Biochemist: The target is thioredoxin from the Bacteroidota/Chlorobiota group: MEEIKSIDKNGLTLGYFSTPDCNVCKTLKPKVKELLGTRYPEVKFLYVDVSNDRELAAQLNVFAVPTLILFADGKESFRMSRFVGLDELGDKIGRIYNLYF

The starting minibinder is: HNYTEEEGREVYLRLKERFGDYFVRVEERYLKELGWLYSFESPGGLLLIDVHVPEEDGRIVILLDVQVYDPKYERLAREFAEAFEEYVREVQ

In silico complex, binder last:
Amino acid sequence: MEEIKSIDKNGLTLGYFSTPDCNVCKTLKPKVKELLGTRYPEVKFLYVDVSNDRELAAQLNVFAVPTLILFADGKESFRMSRFVGLDELGDKIGRIYNLYF
Amino acid sequence: HNYTEEEGREVYLRLKERFGDYFVRVEERYLKELGWLYSFESPGGLLLIDVHVPEEDGRIVILLDVQVYDPKYERLAREFAEAFEEYVREVQ
């Protein structure tokens, strides 16, 4: 699993929008990274601290944390906010992953 | 300190009884591998509060997340957080 600093216009990227003070985000983040590393290793991981990247968060209409957005070739495919279950996330990523690769 | 899921729910129910009428949505969800999430949403999503009861390192913990997007909710957010801390102490 590759970690990146900006949205890649090629491939699949999972954007993880969070803040340092978000407890749900701290619990969820390592489980998401494990899901990617074990099942979807070609998905790139982008962590965004929305308190430091307000312009990007605003441009993407991120209004709550956690928010996860899957980008395919730089275009949003789906998003999940606040209530992010790992089973549902895995199913949604898997559908796109299987079509893309 | 080790909590139980029942103690986390007790904290939530006391918060819901005291503050629930300020919110347009109060929801309960169990999220596999993340535990219970008890969520409060104000009109317009301008105050979002989550009481989170996960298992971390073999222990149940009771956590609070507060997201304030309009200054008019700052007092309610503070009162909610103060009550949360009180209720967590009382279930120990």

Structural biologist: Every structure and every effect on binding here is a computed prediction, not a measurement.

Biochemist: Round one is Glu33Arg. The binder's Glu33, in a loop, touches target Leu86 and hydrogen-bonds through its backbone to target Lys31. What happens?

Structural biologist: The modelled interaction holds level, so the starting design remains the parent. Arginine keeps the Leu86 contact and forms a salt bridge with target Glu34, but nearby positive Lys31 may cancel the gain.

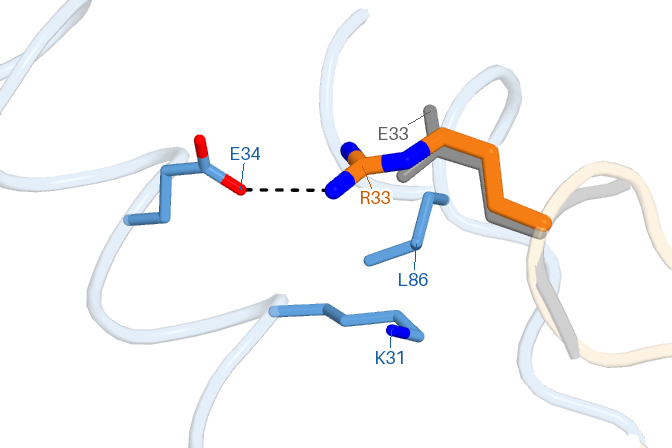
Glu33Arg, with the old side chain gray, the new one orange, and target Lys31, Glu34 and Leu86 blue. Dashes in these pictures mark polar contacts in a single prediction; the discussion ignores those that don't recur across predictions.

Biochemist: And Asp65Tyr? This fourth-strand aspartate touches target Cys22 and hydrogen-bonds to Asn23 and Val24.

Structural biologist: The modelled interaction gets far weaker. Tyrosine bonds to target Thr19 and meets Asp21, Cys22 and Val65, but probably cannot replace the small carboxylate's bonds to the target backbone.

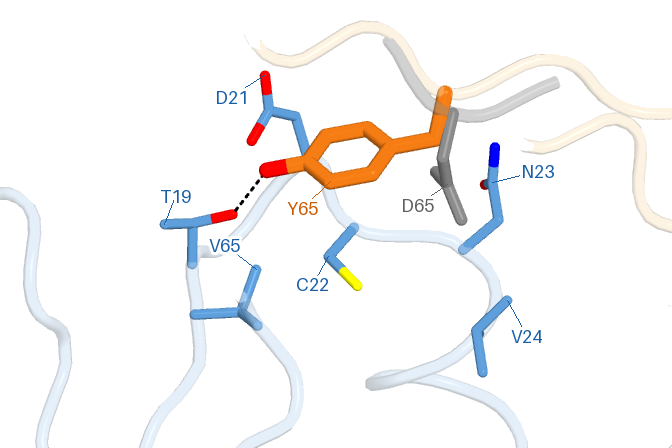
Asp65Tyr near target Thr19, Cys22, Asn23 and Val24.

Biochemist: Lys32Gln/Leu63Arg changes a loop lysine paired with target Asp87 and a fourth-strand leucine against target Asn23.

Structural biologist: Predicted affinity stays about the same. Glutamine bonds to Asp87's backbone, perhaps offsetting the lost salt bridge, and arginine still touches Asn23.

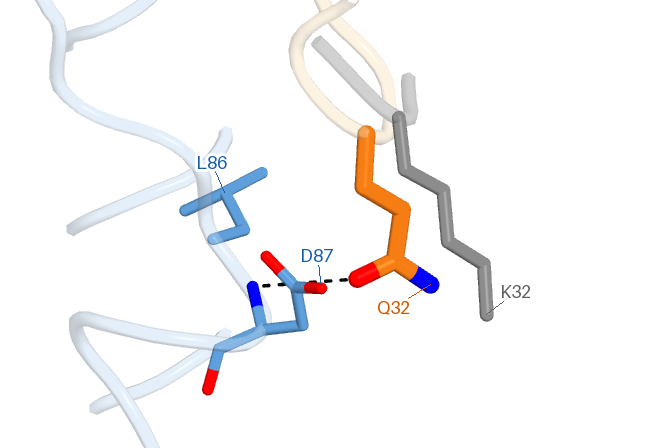
Lys32Gln beside target Leu86 and Asp87.

Biochemist: What about Lys32Arg, at that same salt bridge?

Structural biologist: The prediction hardly moves. Arginine also pairs with target Asp87, so the two cations look interchangeable.

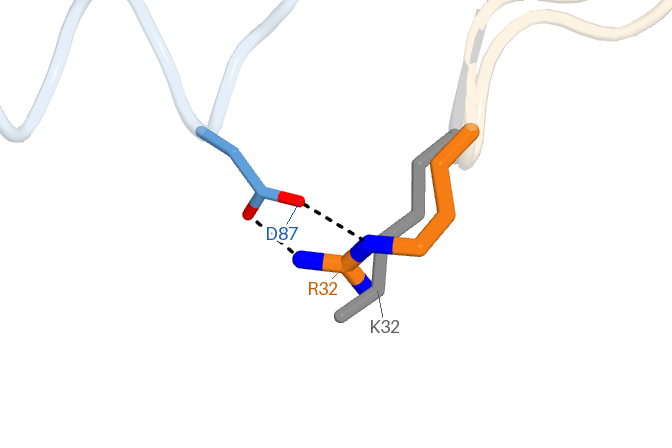
Lys32Arg beside target Asp87.

Biochemist: Ser39Ala/Glu41Gln is on the second strand, where serine touches target Phe83 and glutamate pairs with target Arg82.

Structural biologist: Expected affinity is essentially unchanged. Alanine keeps the Phe83 contact, while glutamine only grazes Arg82. A new backbone hydrogen bond from binder Ile49 to Arg82 may compensate.

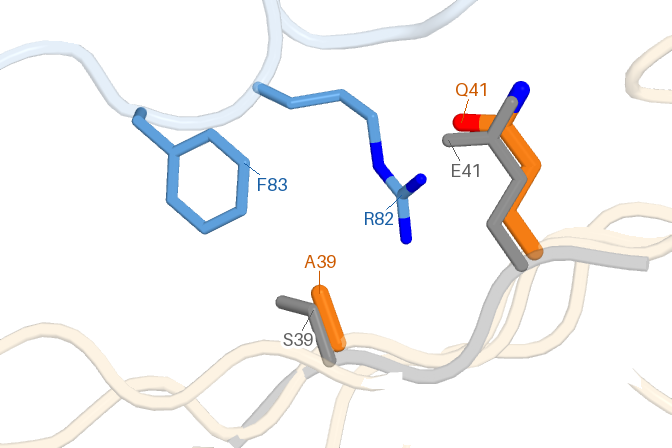
Ser39Ala/Glu41Gln with target Arg82 and Phe83.

Biochemist: Glu33Asn/Leu48Met alters the loop by target Lys31 and a third-strand leucine against target Arg82.

Structural biologist: This is expected to reduce affinity. Asparagine bonds to the backbone of target Val84 and Leu86, and methionine stays on Arg82. Losing the Lys31 bond may matter, but either mutation could be responsible.

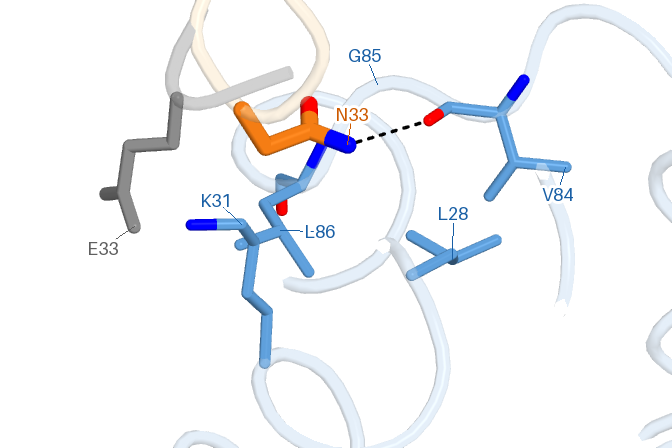
Glu33Asn near target Lys31, Val84 and Leu86.

Biochemist: And Glu33Asp/Leu34Trp? Next to that loop, the binder's Leu34 rests on target helix residues Thr27, Leu28 and Lys31.

Structural biologist: The modelled interaction weakens. Aspartate keeps glutamate's contacts, while tryptophan lies against target Val24, Leu28 and Val84, possibly too bulky for leucine's place.

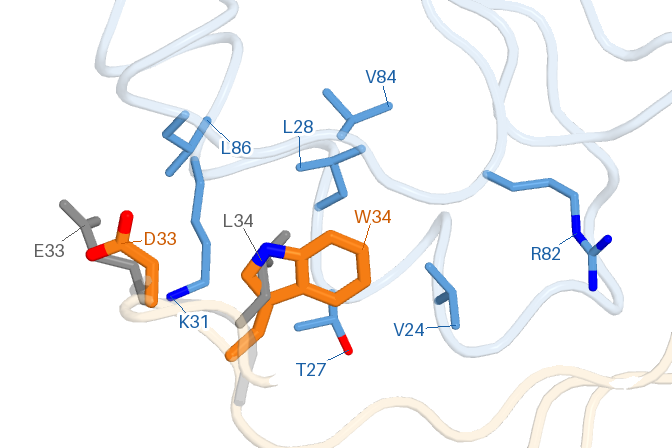
Glu33Asp/Leu34Trp among target Val24, Thr27, Leu28, Lys31 and Val84.

Biochemist: Glu27Ser/Leu48Pro replaces a first-strand glutamate that brushes target Phe83, and the leucine on target Arg82.

Structural biologist: Predicted affinity drops sharply. Serine likewise skims Phe83, proline scarcely reaches Arg82, and binder Glu41 and Gln67 lose their bonds to the target. Proline, lacking a backbone NH, plausibly distorts the strand.

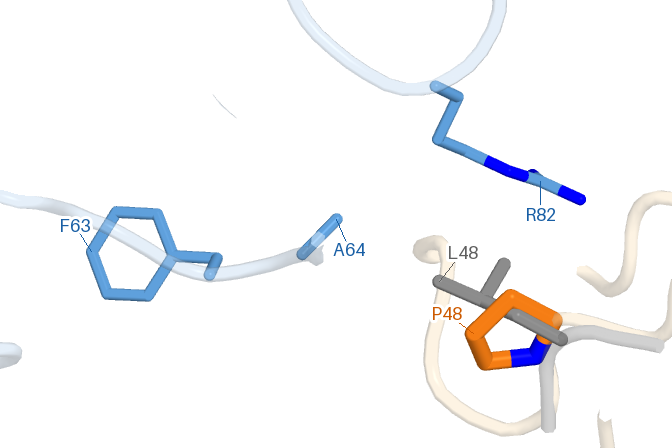
Leu48Pro near target Phe63, Ala64 and Arg82.

Biochemist: Val61Arg/Tyr69His changes two loop residues. Valine has no lasting target contact, and tyrosine grazes target Phe63 and Ala64.

Structural biologist: The modelled interaction gets stronger, and this becomes the parent. Histidine hydrogen-bonds to Phe63's backbone, while arginine finds no steady partner. That bond is a likely contributor, though neither mutation is seen alone.

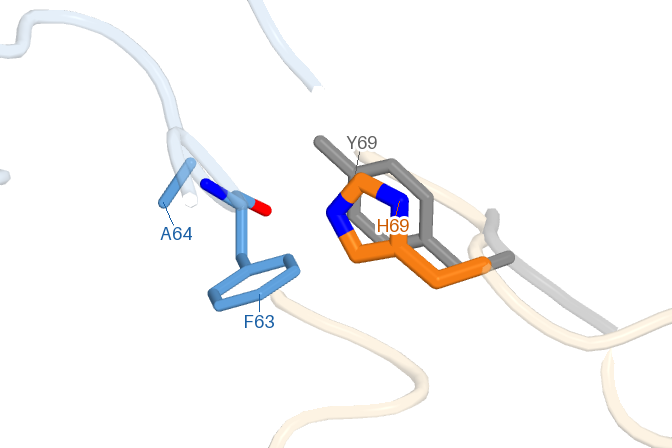
Tyr69His beside target Phe63 and Ala64.

Biochemist: What about Leu31Phe/Leu48Phe? These first- and third-strand leucines touch target Phe83 and Arg82, respectively.

Structural biologist: The pair is expected to reduce affinity. The first ring adds target Val84 and Gly85, and the second adds Ala64. However, binder Glu33 now sits near target Asp87, so crowding or charge repulsion may outweigh the extra contact.

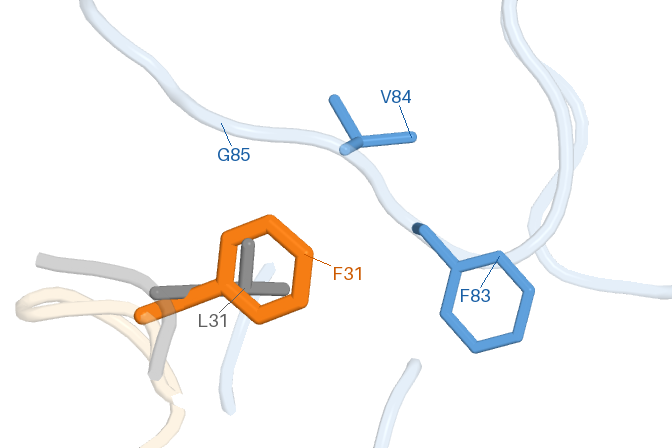
Leu31Phe with target Phe83, Val84 and Gly85.

Biochemist: Gln67Trp replaces a fourth-strand glutamine that hydrogen-bonds to the backbone of target Val65.

Structural biologist: The modelled interaction becomes much weaker. Tryptophan lies against target Cys22 and Val65 without that bond, probably leaving a backbone polar group unsatisfied.

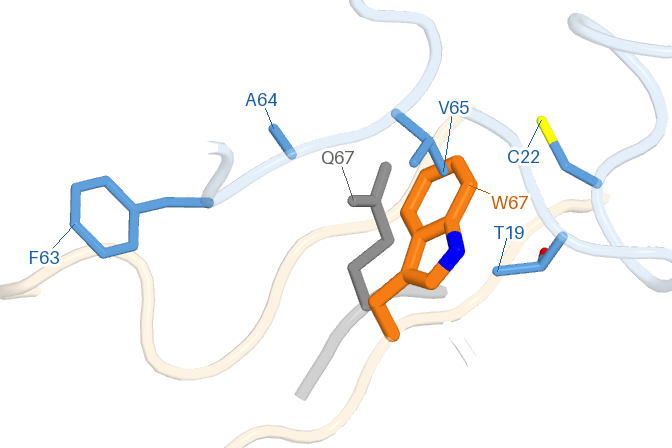
Gln67Trp near target Cys22 and Val65.

Biochemist: And His52Phe? This third-strand histidine sits against target Val24 and Thr27.

Structural biologist: It is expected to enhance affinity and joins the parent. Phenylalanine keeps both contacts and adds target Asn23, although binder Glu56 loses its bond to Thr27. A nonpolar ring seems to suit this helix surface.

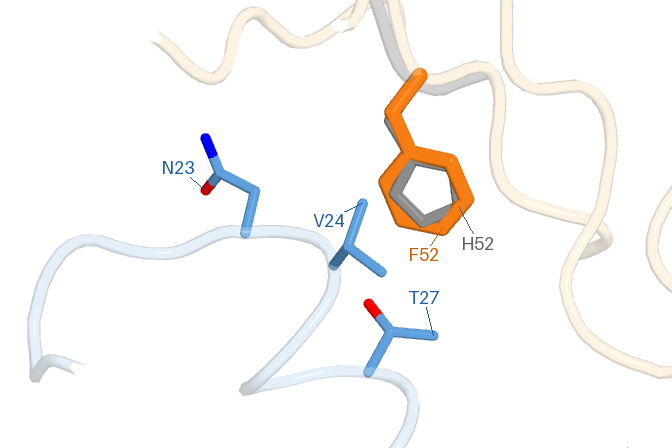
His52Phe against target Asn23, Val24 and Thr27.

Biochemist: Phe40Lys changes a second-strand residue in glancing contact with target Arg82.

Structural biologist: Predicted affinity falls steeply. Lysine has no stable target contact, and Arg82 leaves binder Leu48 and Asp50 for binder Glu27. The phenylalanine may support the sheet that holds Arg82.

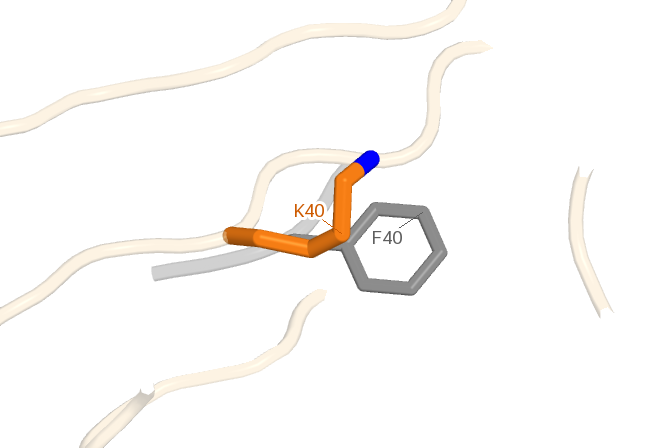
Phe40Lys, with no target residue close enough to draw.

Biochemist: Leu34Ile/Asp65His revisits the leucine on the target helix and the aspartate bonded to target Asn23 and Val24.

Structural biologist: The modelled interaction is weaker. Isoleucine keeps leucine's contacts, but histidine bonds to target Asp21 instead, and binder Leu64 loses its backbone bond to Asn23. Disrupting that network is the likelier cause.

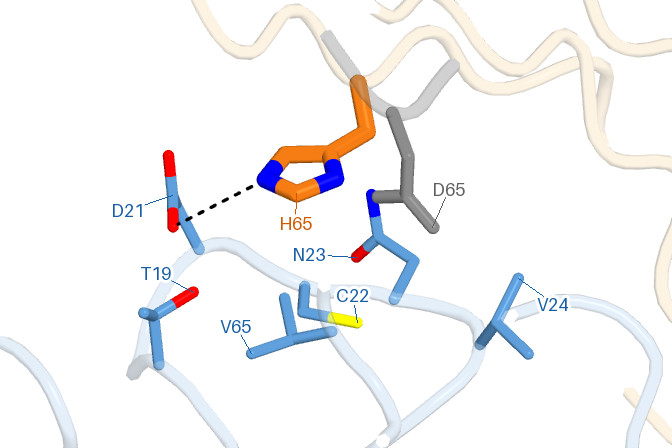
Asp65His near target Asp21, Cys22, Asn23 and Val24.

Biochemist: And Glu41Gln/Ile49Tyr? The glutamate pairs with target Arg82, which the third-strand isoleucine only brushes.

Structural biologist: This is expected to reduce affinity greatly. Both new residues touch Arg82, but its salt bridges to binder positions 41 and 50 are gone. Since Glu41Gln is tolerated alongside Ser39Ala, I suspect tyrosine displaces the arginine.

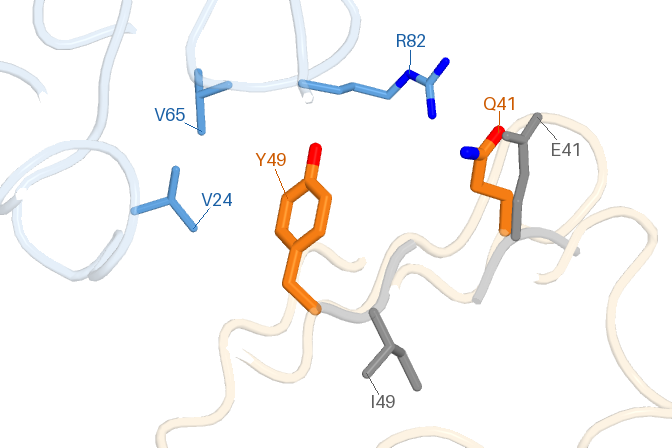
Glu41Gln/Ile49Tyr with target Val24, Val65 and Arg82.

Biochemist: What does Glu33Asp do alone, where glutamate meets target Lys31 and Leu86?

Structural biologist: The modelled interaction is about equal to the parent's. Aspartate loses those contacts and approaches negative target Asp87, apparently at little cost. That points toward tryptophan as the problem in Glu33Asp/Leu34Trp, though the parent differs.

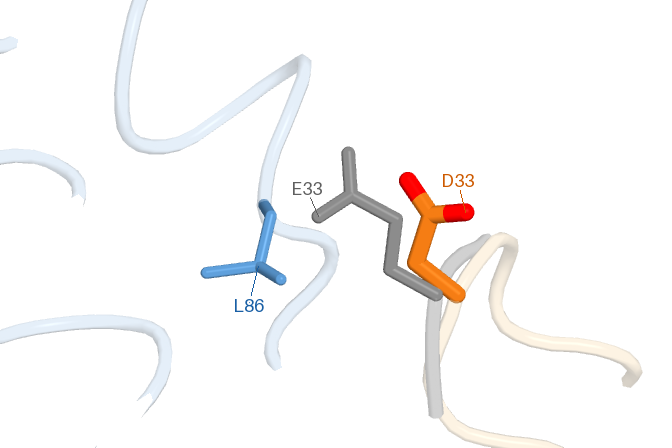
Glu33Asp beside target Leu86.

Biochemist: Arg25Tyr/Glu33Asp also replaces a first-strand arginine with no steady target contact.

Structural biologist: Expected affinity stays level. Tyrosine finds no partner either, and aspartate keeps the backbone bond to target Lys31. Binder Leu37 slips off target Phe83 without evident penalty.

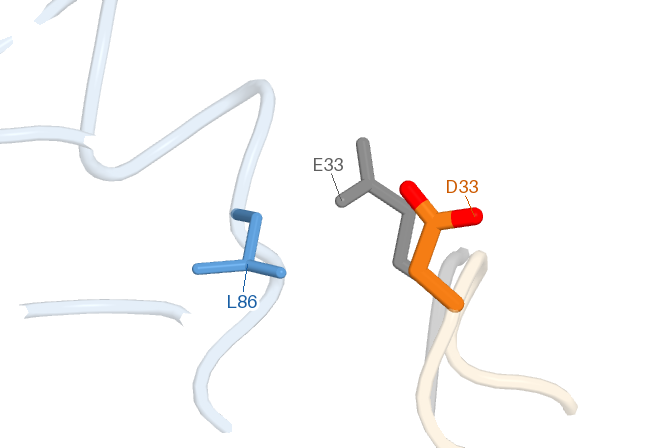
Glu33Asp in this pair, near target Leu86.

Biochemist: Leu37Ile/Ser39Gly changes two second-strand residues that both touch target Phe83.

Structural biologist: The modelled interaction strengthens, giving a new parent. Isoleucine touches target Val24 as well as Phe83, while glycine makes little contact. Binder Phe40 and Ile49 gain backbone bonds to target Arg82, and binder Glu56 regains target Thr27. Together, the mutations may let the sheet settle closer.

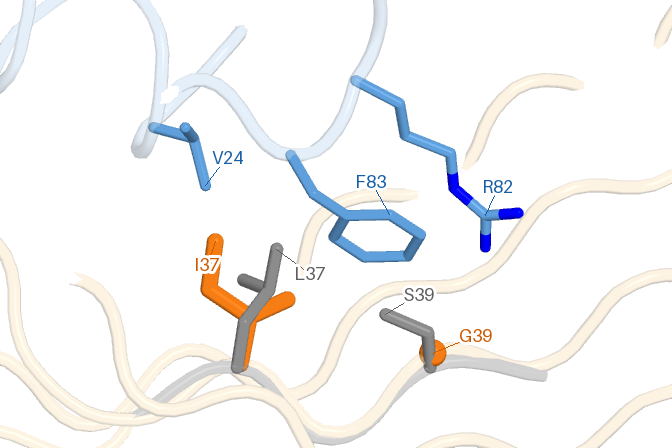
Leu37Ile/Ser39Gly with target Val24, Arg82 and Phe83.

Biochemist: And Glu33His/Glu56Tyr? The first loop glutamate meets target Lys31 and Leu86, and the second hydrogen-bonds to Thr27.

Structural biologist: Predicted affinity barely shifts, so the parent stays. Histidine retains only Leu86, while tyrosine bonds to and rests on Thr27, apparently an even exchange.

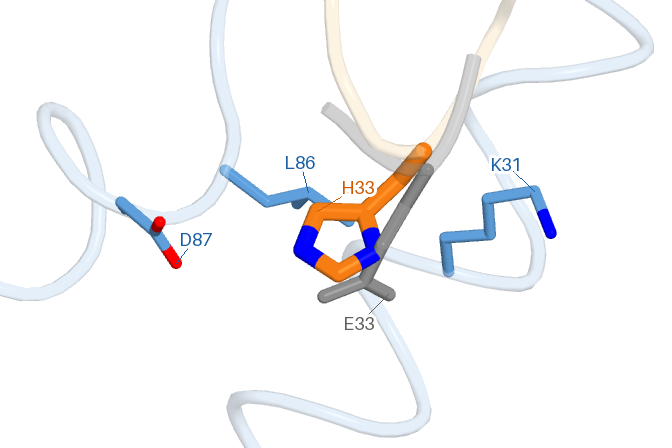
Glu33His near target Lys31, Leu86 and Asp87.

Biochemist: Which design is best overall?

Structural biologist: The one carrying Leu37Ile/Ser39Gly/His52Phe/Val61Arg/Tyr69His, with a confidently predicted interface and a modelled interaction far stronger than at the start: HNYTEEEGREVYLRLKERFGDYFVRVEERYLKELGWIYGFESPGGLLLIDVFVPEEDGRIRILLDVQVHDPKYERLAREFAEAFEEYVREVQ

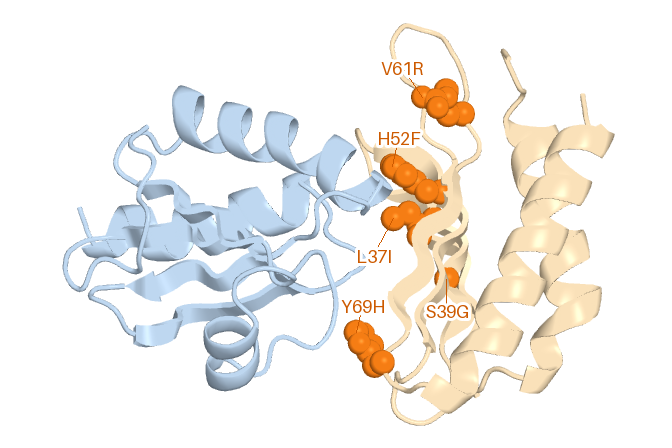
The final complex, with the target pale blue, the binder pale orange and mutated side chains as orange spheres.

Biochemist: So what does this target want from a binder?

Structural biologist: The predictions favor polar side chains that bond to its backbone: binder Asp65 to target Asn23 and Val24, binder Gln67 to target Val65, and probably binder His69 to target Phe63. They favor holding target Arg82 with binder Asp50, Leu48 and backbone bonds, while the Glu41 salt bridge looks dispensable. Along the target helix and Phe83, they favor nonpolar binder residues, namely Leu31, Leu34, Phe52, and Ile37 together with tiny Gly39.

Binder positions 32 and 33 tolerate several substitutions. The changes to avoid are rings at 65 or 67, lysine at 40 and, judging only from paired mutations, proline at 48 or bulky aromatics at 31, 34, 48 and 49.